# Reading a minibinder interface, mutation by mutation

The target was a thioredoxin-like protein from Sistotremastrum.

Target sequence: MFLRFHKTLPNISIFHNSKSPVSQRAVEILKAAKAGPYKGKPLEFDLEIITDQPPTPTQFQTILSYTSKPLSSLLASAHPSASSEPTPLSEEALHEAVTKNKESLKWPVVVDWYNGRAVVGEAEGVKSVILEELRKERDGEKYTSPMDPVAVSWLIPALHYPHLLQSHLSSSK

Starting minibinder sequence: EKTIEELEQELRDTKEEFAALVAEYRSLRYANGLDAPPNEEELAVLREIVRAYRIMQVLPWKIQRAKAEERAQ

The predicted pose of the binder on its target:
Amino acid sequence: MFLRFHKTLPNISIFHNSKSPVSQRAVEILKAAKAGPYKGKPLEFDLEIITDQPPTPTQFQTILSYTSKPLSSLLASAHPSASSEPTPLSEEALHEAVTKNKESLKWPVVVDWYNGRAVVGEAEGVKSVILEELRKERDGEKYTSPMDPVAVSWLIPALHYPHLLQSHLSSSK
Amino acid sequence: EKTIEELEQELRDTKEEFAALVAEYRSLRYANGLDAPPNEEELAVLREIVRAYRIMQVLPWKIQRAKAEERAQ
């Protein structure tokens, strides 16, 4: 074996609103951590700054599975269609609403895609939810990567049935 | 910054790793016994499977975005 394919760096995206001070502070926190050192040593990860573009509906679904929170957790408290009885939106409807009015989303949205972690609407959570967990892994501290409900509910059972696993992988293409 | 070709190679490599990890997990489960609770080795392999699965879900998004940006020029 001459290559180690499972050593892909963590991949962090920030969905950044250029008009939001909270979002700008989150960007600054991530840039400072990437420039390093972070608590004495380099912290290695890929960083993608996505400015003024929301997650796609599929990305929203993945983000919600990481946080284990309802779709309403992605909505800004000052949403223009606000009523005393808001109806939960689908991920598609949320994407459409944010496309029409960017301020509908609770910016920023910060995601560690490969480790299954996300932070919504705050800057300081980037340190505790994302960066501190990466540091623990770097330093060899006791660390348990979270498993989202989707992976637990279908992936583990499918590992015992090759045709079922193949069907799931093919349909996601 | 990675090229589209490098991202596609990473995706192919991750698919191969995923398949190898699944085969290893199945072998460990049969050796341990399907009724026995998972041991530490099985759990370690399972974590690697989940990580590879996430890469396989996310990399296609990045590849499609990179291709779309190239065509928009």

Nothing was tested at the bench; all structures and effects on binding are a model's predictions.

## The two binder helices

Step 1 put serine in place of Asp13 and leucine in place of Phe18, both on the binder's first helix. The variant ranked level with the starting design, which remained the template, the best design so far and the basis for further mutations. Position 13 had no lasting contact in either form. Phe18 had rested against the target's Leu165 and Leu169, whereas the smaller leucine reached only Leu169, apparently at little cost.

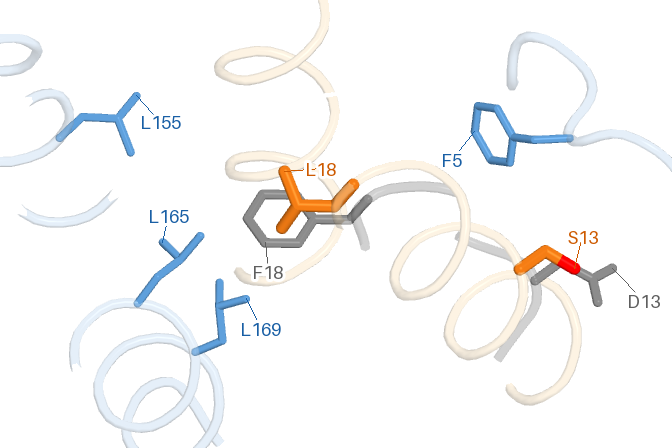
Leucine in place of Phe18 and serine in place of Asp13, with old side chains gray, new ones orange, and target Phe5, Leu165 and Leu169 blue. The close-ups each come from a single predicted structure, whose polar contacts are dashed; the discussion ignores those that don't recur across predictions.

Step 2 introduced methionine in place of Ile55 and arginine in place of Lys62 on the second helix. This design ranked higher and became the template. Met55 kept isoleucine's contact with target Tyr114 and also reached Asn11. Lys62 had only grazed the target's Asn11 and Glu48, but Arg62 hydrogen-bonded to Asn11, lay against Glu48 and formed a salt bridge with Asp46.

Arginine's broad, charged tip can serve several polar partners, which probably suited this acidic patch, although neither mutation was tried alone. Binder Arg51 also shifted, leaving the backbone of target Thr8 to bond with Asn115 and Glu137.

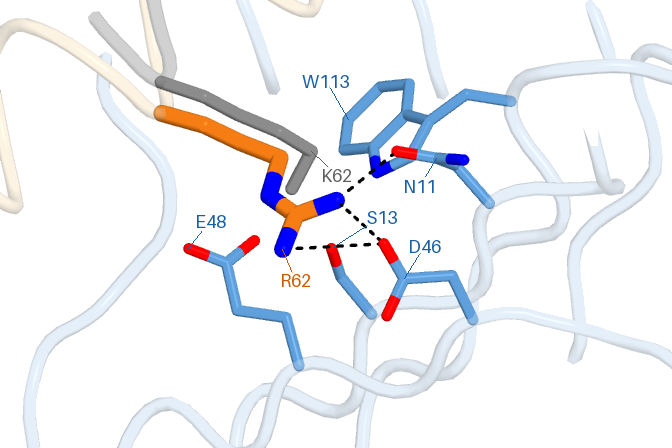
Arginine in place of Lys62, beside target Asn11, Asp46 and Glu48.

Step 3 combined tyrosine in place of Lys2, near the binder's amino terminus, with tyrosine in place of Arg47 and leucine in place of Trp61 on the second helix. The variant was expected to be a much weaker binder. It could not be placed reliably on the target, so only the old contacts offered clues. Lys2 had paired with target Asp46, and Trp61 had covered Gln59 and Trp113, while Arg47 hardly met the target. Losing both a charge pair and a broad aromatic surface was a plausible cause.

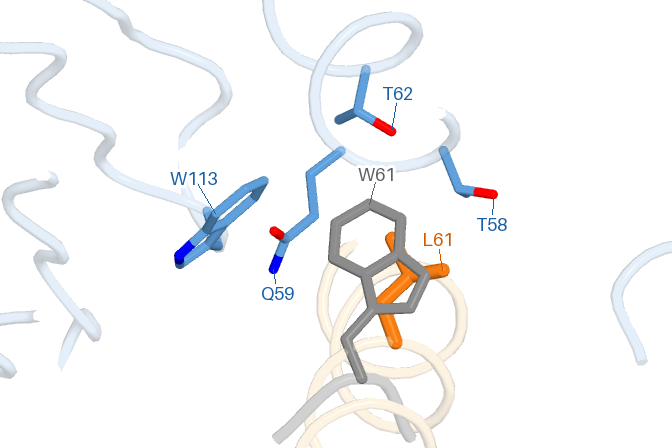
Leucine in place of Trp61, with target Thr58, Gln59, Thr62 and Trp113.

Step 4 placed three mutations along the second helix: asparagine in place of Leu46, leucine in place of Arg54 and leucine in place of Val58. They were predicted to destabilize the complex severely, and no dependable arrangement emerged. In the template, Leu46 sat against target Met147 and Ile156, and Val58 against Trp113. Arg54 bonded to the backbone of target Tyr114 and Asn115 and paired with Asp148. A nonpolar contact had thus been made polar and a charged one nonpolar, and either mismatch could have mattered.

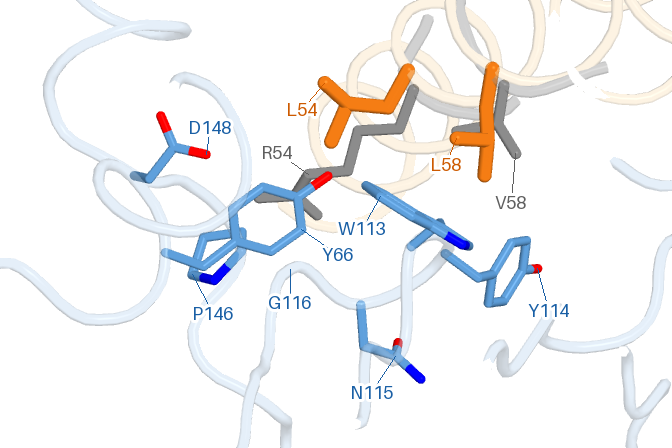
Leucine in place of both Arg54 and Val58, overlaid on the template's pose near target Trp113, Tyr114, Asn115 and Asp148.

In step 5, the first helix received aspartate in place of Thr14 and leucine in place of Glu24. The design ranked far lower, and its position on the target was uncertain. Thr14 had merely brushed target Thr8, and Glu24 had leaned on Phe2. These modest contacts did not explain so large a drop.

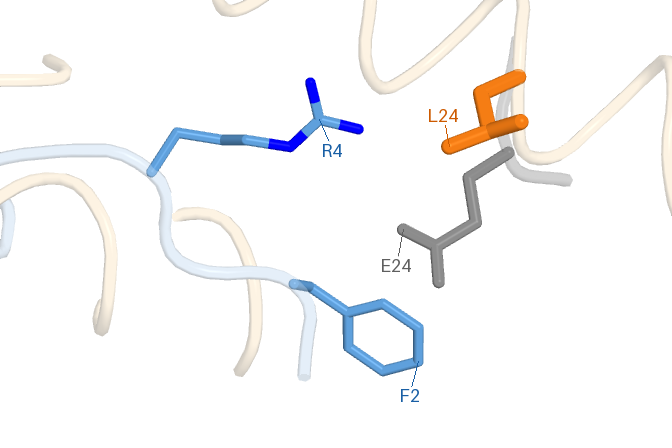
Leucine in place of Glu24, overlaid on the template's pose beside target Phe2 and Arg4.

## The connecting loop and the face of the second helix

Step 6 tried isoleucine in place of Leu34, in the binder's connecting loop, and glutamate in place of Tyr53 on the second helix. The ranking was essentially unchanged, and the template was kept. Ile34 settled more closely against target His160. Tyr53 had contacted target Trp154 and Leu169, whereas Glu53 only skimmed His168. Either the ring contributed little, or new contacts, including those of binder Leu46 and Ile49 with target Leu155, made up for it.

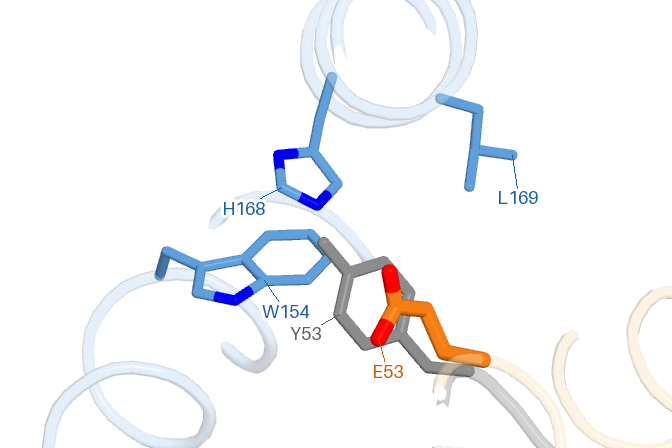
Glutamate in place of Tyr53, near target Trp154, His168 and Leu169.

Step 7 brought phenylalanine in place of Leu34, tyrosine in place of Leu46 and arginine in place of Val58. A much weaker binder was expected. Phe34 met target His160, and Tyr46 left Met147 while gaining a hydrogen bond to the Val152 backbone. Arg58 bonded to target Ser13 and Glu48. However, binder Trp61 lost target Trp113, and binder Arg62 lost its bond to Asn11. The larger side chains may have made their new bonds at the expense of more valuable ones.

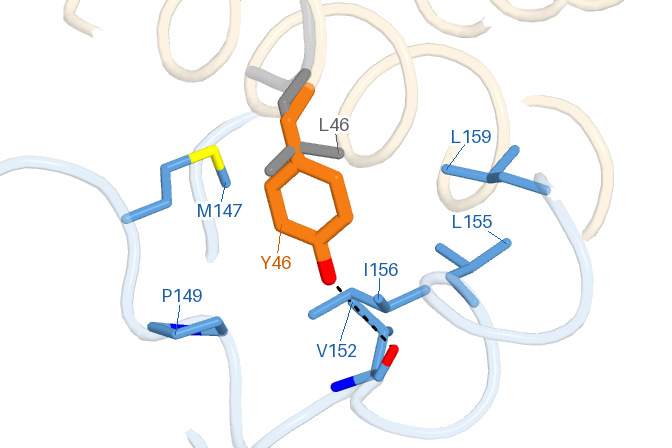
Tyrosine in place of Leu46, among target Met147, Val152, Ile156 and Leu159.

With methionine in place of Ile49 and tryptophan in place of Val58, step 8 ranked about the same as the template and was not carried forward. Met49 preserved the contact with target Leu159, and Trp58 touched Asn11 as well as Trp113. The binder shifted, however, and its Arg62 lost the bonds to target Asn11 and Asp46. Extra packing seemed to offset the lost polar interactions.

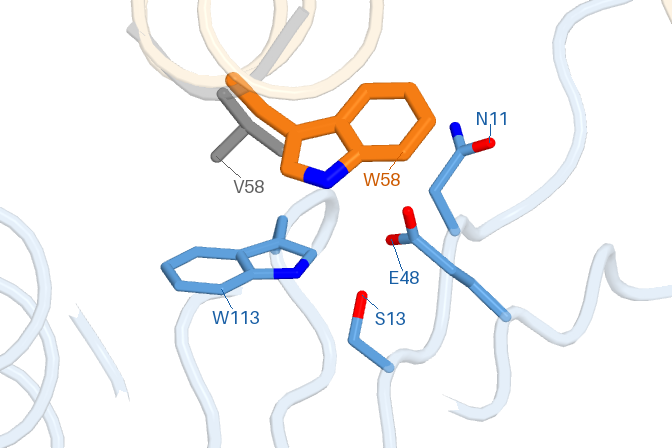
Tryptophan in place of Val58, with target Asn11, Ser13, Glu48 and Trp113.

Step 9 set tryptophan in place of Val45, tyrosine in place of Ile49 and leucine in place of Tyr53. Predicted stability hardly moved, and the template stayed. The old residues had touched target Phe2, Leu159, Trp154 and Leu169, but none of the new ones held a contact. The binder moved, losing several first-helix contacts with target Leu159 and Leu165 while gaining others with Arg4, Thr8 and Leu155. A similar rank could therefore conceal a rearranged interface.

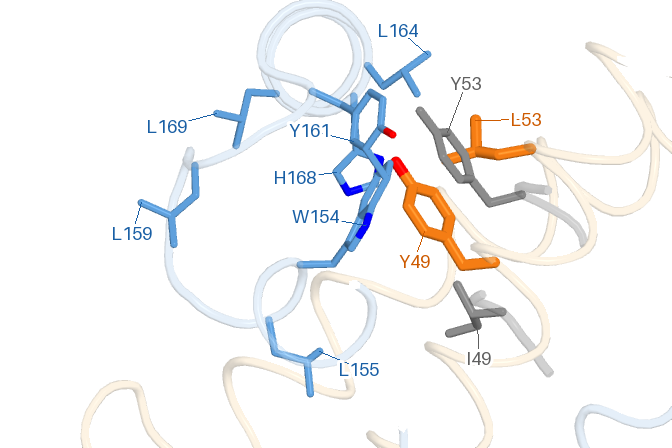
Leucine in place of Tyr53 and tyrosine in place of Ile49, near target Trp154, Leu159 and Leu169.

Step 10 repeated isoleucine in place of Leu34 and glutamate in place of Tyr53, adding glutamate in place of Gln9 on the first helix. It ranked alongside the template without replacing it. Position 9 had no stable partner before or after, and Ile34 again met target His160. Glu53 now hydrogen-bonded to target His168, while binder Arg54 lost its salt bridge to Asp148, in what looked like an even exchange.

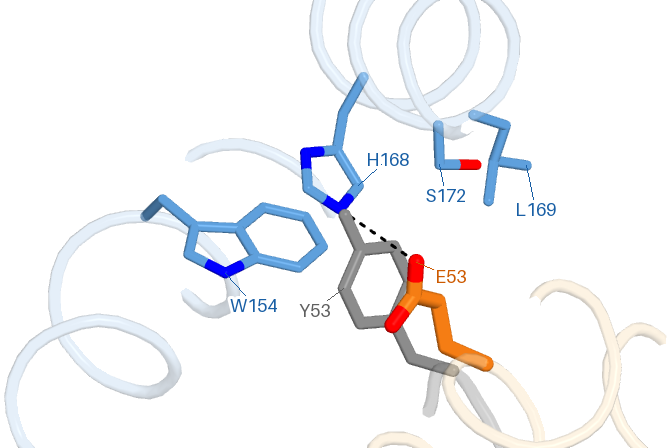
Glutamate in place of Tyr53, with target Trp154, His168, Leu169 and Ser172.

## The edge at target Phe2 and the surface around Trp113

Step 11 used phenylalanine in place of Glu24 and glutamine in place of Val45. The variant was expected to bind about as well as the template, which was retained. Both old residues had touched target Phe2. Phe24 kept that contact and extended to Met1, while Gln45 let go. Position 24 apparently did not require a negative charge, so charge loss alone was a poor explanation for step 5.

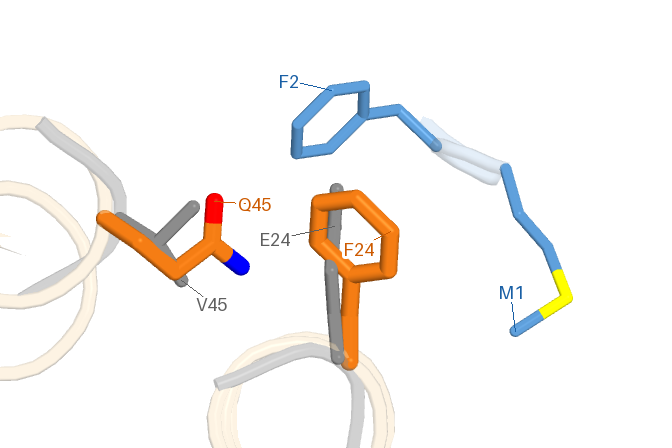
Phenylalanine in place of Glu24 and glutamine in place of Val45, beside target Met1 and Phe2.

Step 12 joined threonine in place of Asp13 with histidine in place of Gln57 and leucine in place of Val58. It ranked lower. Thr13 and His57, at previously unengaged positions, reached target His6 and Ser172 respectively, and Leu58 added Asn11 to valine's contact with Trp113. These gains did not account for the decline. Leu58 had also appeared in step 4, but it was never tested by itself.

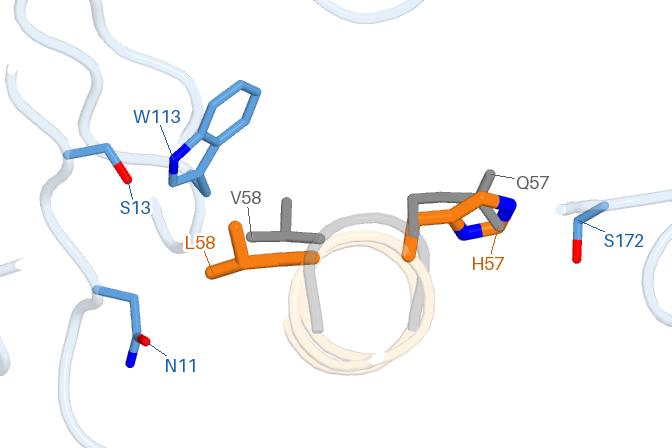
Leucine in place of Val58 and histidine in place of Gln57, near target Asn11, Trp113 and Ser172.

Lysine in place of Asp13 and leucine in place of Trp61, the mutations of step 13, were predicted to destabilize the complex. Lys13 gained a contact with target His6. Leu61 still touched target Gln59 but no longer reached Trp113. This suggested that hydrophobicity alone was insufficient at position 61 and that the size of the indole ring mattered, though the charge reversal at position 13 may have contributed.

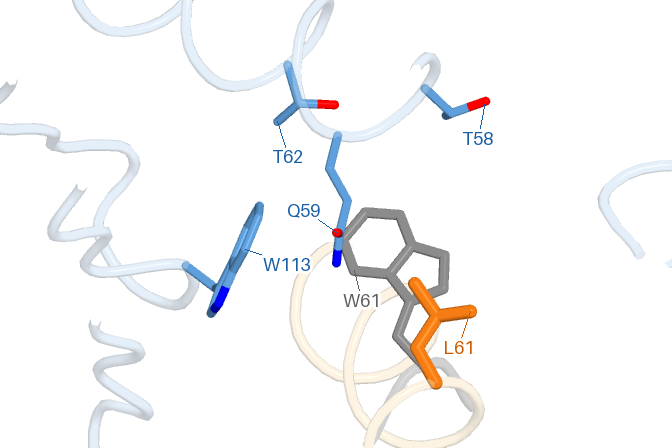
Leucine in place of Trp61, shown against target Gln59 and Trp113.

Step 14 put alanine in place of Val58 and serine in place of Trp61. The result was expected to be a weaker binder. Ala58 still touched target Trp113, whereas Ser61 exchanged tryptophan's packing for a hydrogen bond to Gln59. That bond probably could not repay the lost nonpolar surface. Every design lacking Trp61 had ranked lower, although each also carried other mutations.

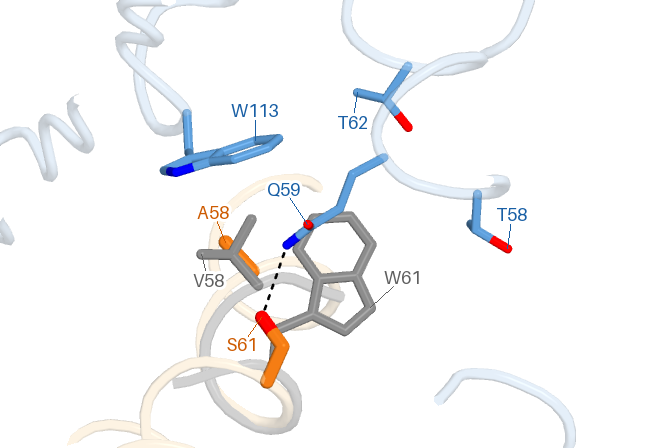
Serine in place of Trp61 and alanine in place of Val58, with target Gln59 and Trp113.

## The polar contacts along both helices

Step 15 paired serine in place of Tyr53 with aspartate in place of Arg62. The design ranked far lower and had no well-defined placement. Tyr53's contacts with target Trp154 and Leu169 had been given up before without penalty, so suspicion fell mainly on position 62. Aspartate would bring a negative charge to the target's Asp46 and Glu48, likely turning attraction into repulsion.

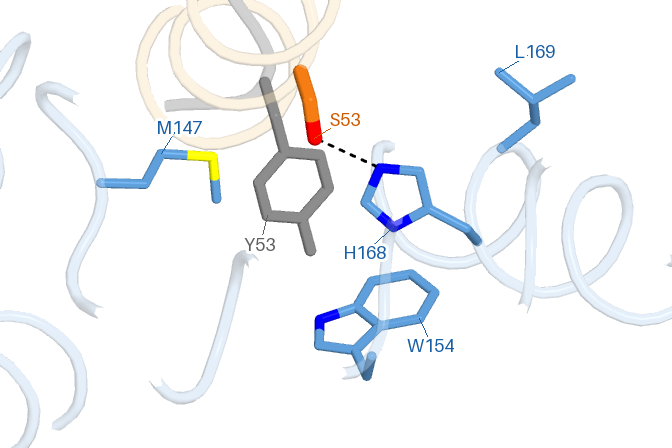
Serine in place of Tyr53, near target Trp154, His168 and Leu169.

Step 16 introduced alanine in place of Glu24, tryptophan in place of Ile49 and asparagine in place of Arg51. Together they were predicted to destabilize the complex greatly, leaving its geometry unresolved. Arg51 had lain against target Tyr114 and bonded to Asn115 and Glu137, a role that short, neutral asparagine was unlikely to fill. Tryptophan might also have crowded target Leu159, and alanine offered less surface to Phe2, so the blame could not be assigned.

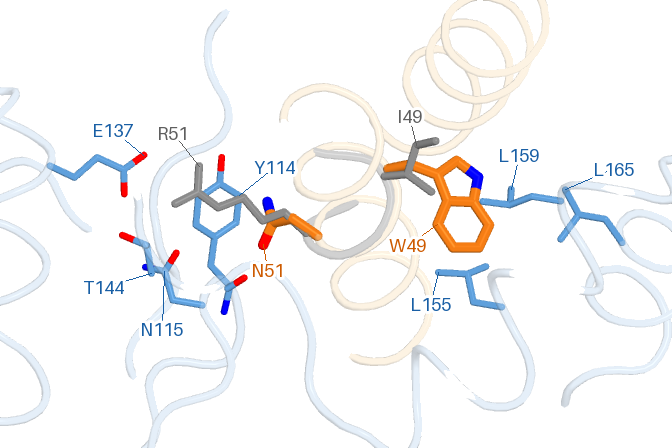
Asparagine in place of Arg51 and tryptophan in place of Ile49, overlaid on the template's pose near target Asn115, Glu137 and Leu159.

Step 17 combined asparagine in place of Asp13, asparagine in place of Glu17 and glutamate in place of Tyr53. Expected to be a stronger binder, this variant became the template. Asn13 gained a contact with target His6. Glu17 had simply rested on target Phe5, but Asn17 hydrogen-bonded to the backbone of Phe5 and His6, and also to Thr8. Binder Glu16 bonded to His6 too, and Glu53 again traded tyrosine's packing for a bond to target His168.

An amide can both donate and accept hydrogen bonds, which suits an exposed loop backbone. Since Glu53 had brought no gain in steps 6 and 10, the asparagines were the likelier source, though neither was isolated. The gain came despite binder Leu46 losing target Ile156 and binder Arg54 losing Asp148.

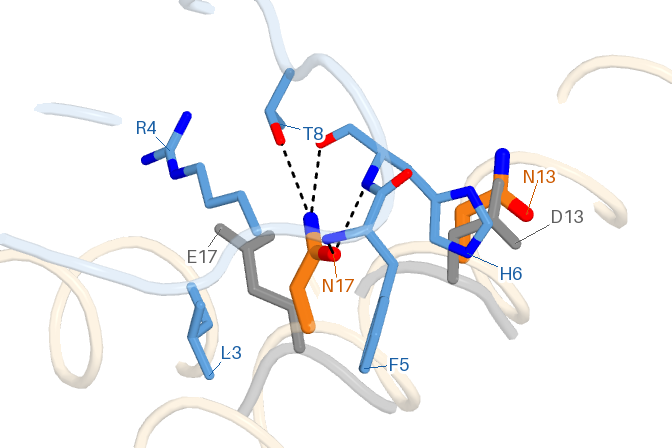
Asparagine in place of both Glu17 and Asp13, beside target Phe5, His6 and Thr8.

Step 18 tried methionine in place of Leu34 and tryptophan in place of Val45. It ranked about level with the new template and was not kept. Met34 made fuller contact with target His160, and Trp45 reached Phe5 where valine had lacked a partner. Meanwhile, binder Asn17 lost its bond to the Phe5 backbone, and binder Glu48 lost a salt bridge to target Arg4. Packing gains and polar losses again appeared to cancel.

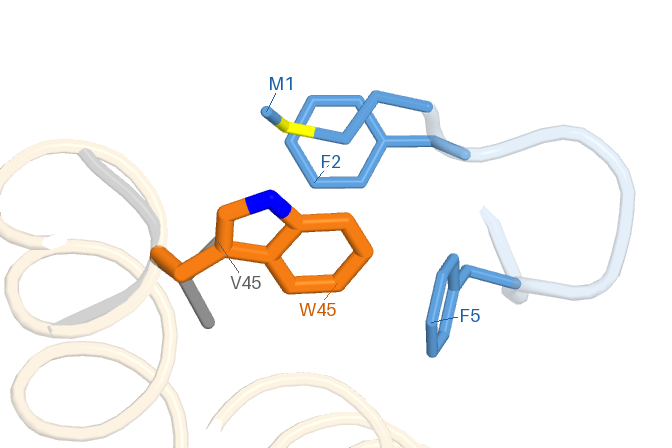
Tryptophan in place of Val45, with target Met1, Phe2 and Phe5.

## The interface as a whole

The best design overall came from step 17. It carried Met55 and Arg62 from step 2, together with Asn13, Asn17 and Glu53. It ranked higher than the start, and its interface was predicted with confidence.

Final sequence: EKTIEELEQELRNTKENFAALVAEYRSLRYANGLDAPPNEEELAVLREIVRAERMMQVLPWRIQRAKAEERAQ

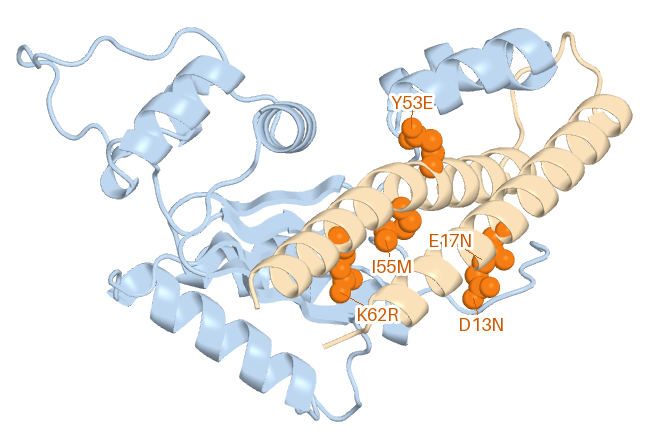
The final complex, with the target pale blue, the binder pale orange and side chains that differ from the start as orange spheres.

The predictions favored a binder that matched several kinds of surface. Around target Trp113 and Tyr114, they favored a large aromatic residue at binder position 61, supported by Val58 and Met55. They favored arginine at 62 for the target's acidic Asp46 and Glu48, and arginines at 51 and 54 for Glu137 and the loop holding Tyr114 and Asn115. Along the target's amino-terminal loop, neutral amides at binder positions 13 and 17 were preferred. Binder Phe18, Val22, Tyr25, Leu46 and Ile49 supplied nonpolar cover for the target's leucines from 155 to 169.

Binder positions 34, 45 and 53 tolerated varied side chains. The changes to avoid, all inferred from combined mutations, were an acid at 62, a smaller residue at 61, loss of arginine at 51 or 54, and a polar group at 46. Replacing Val58 never accompanied a gain. Added bulk brought no predicted advantage when established hydrogen bonds and salt bridges were lost with it.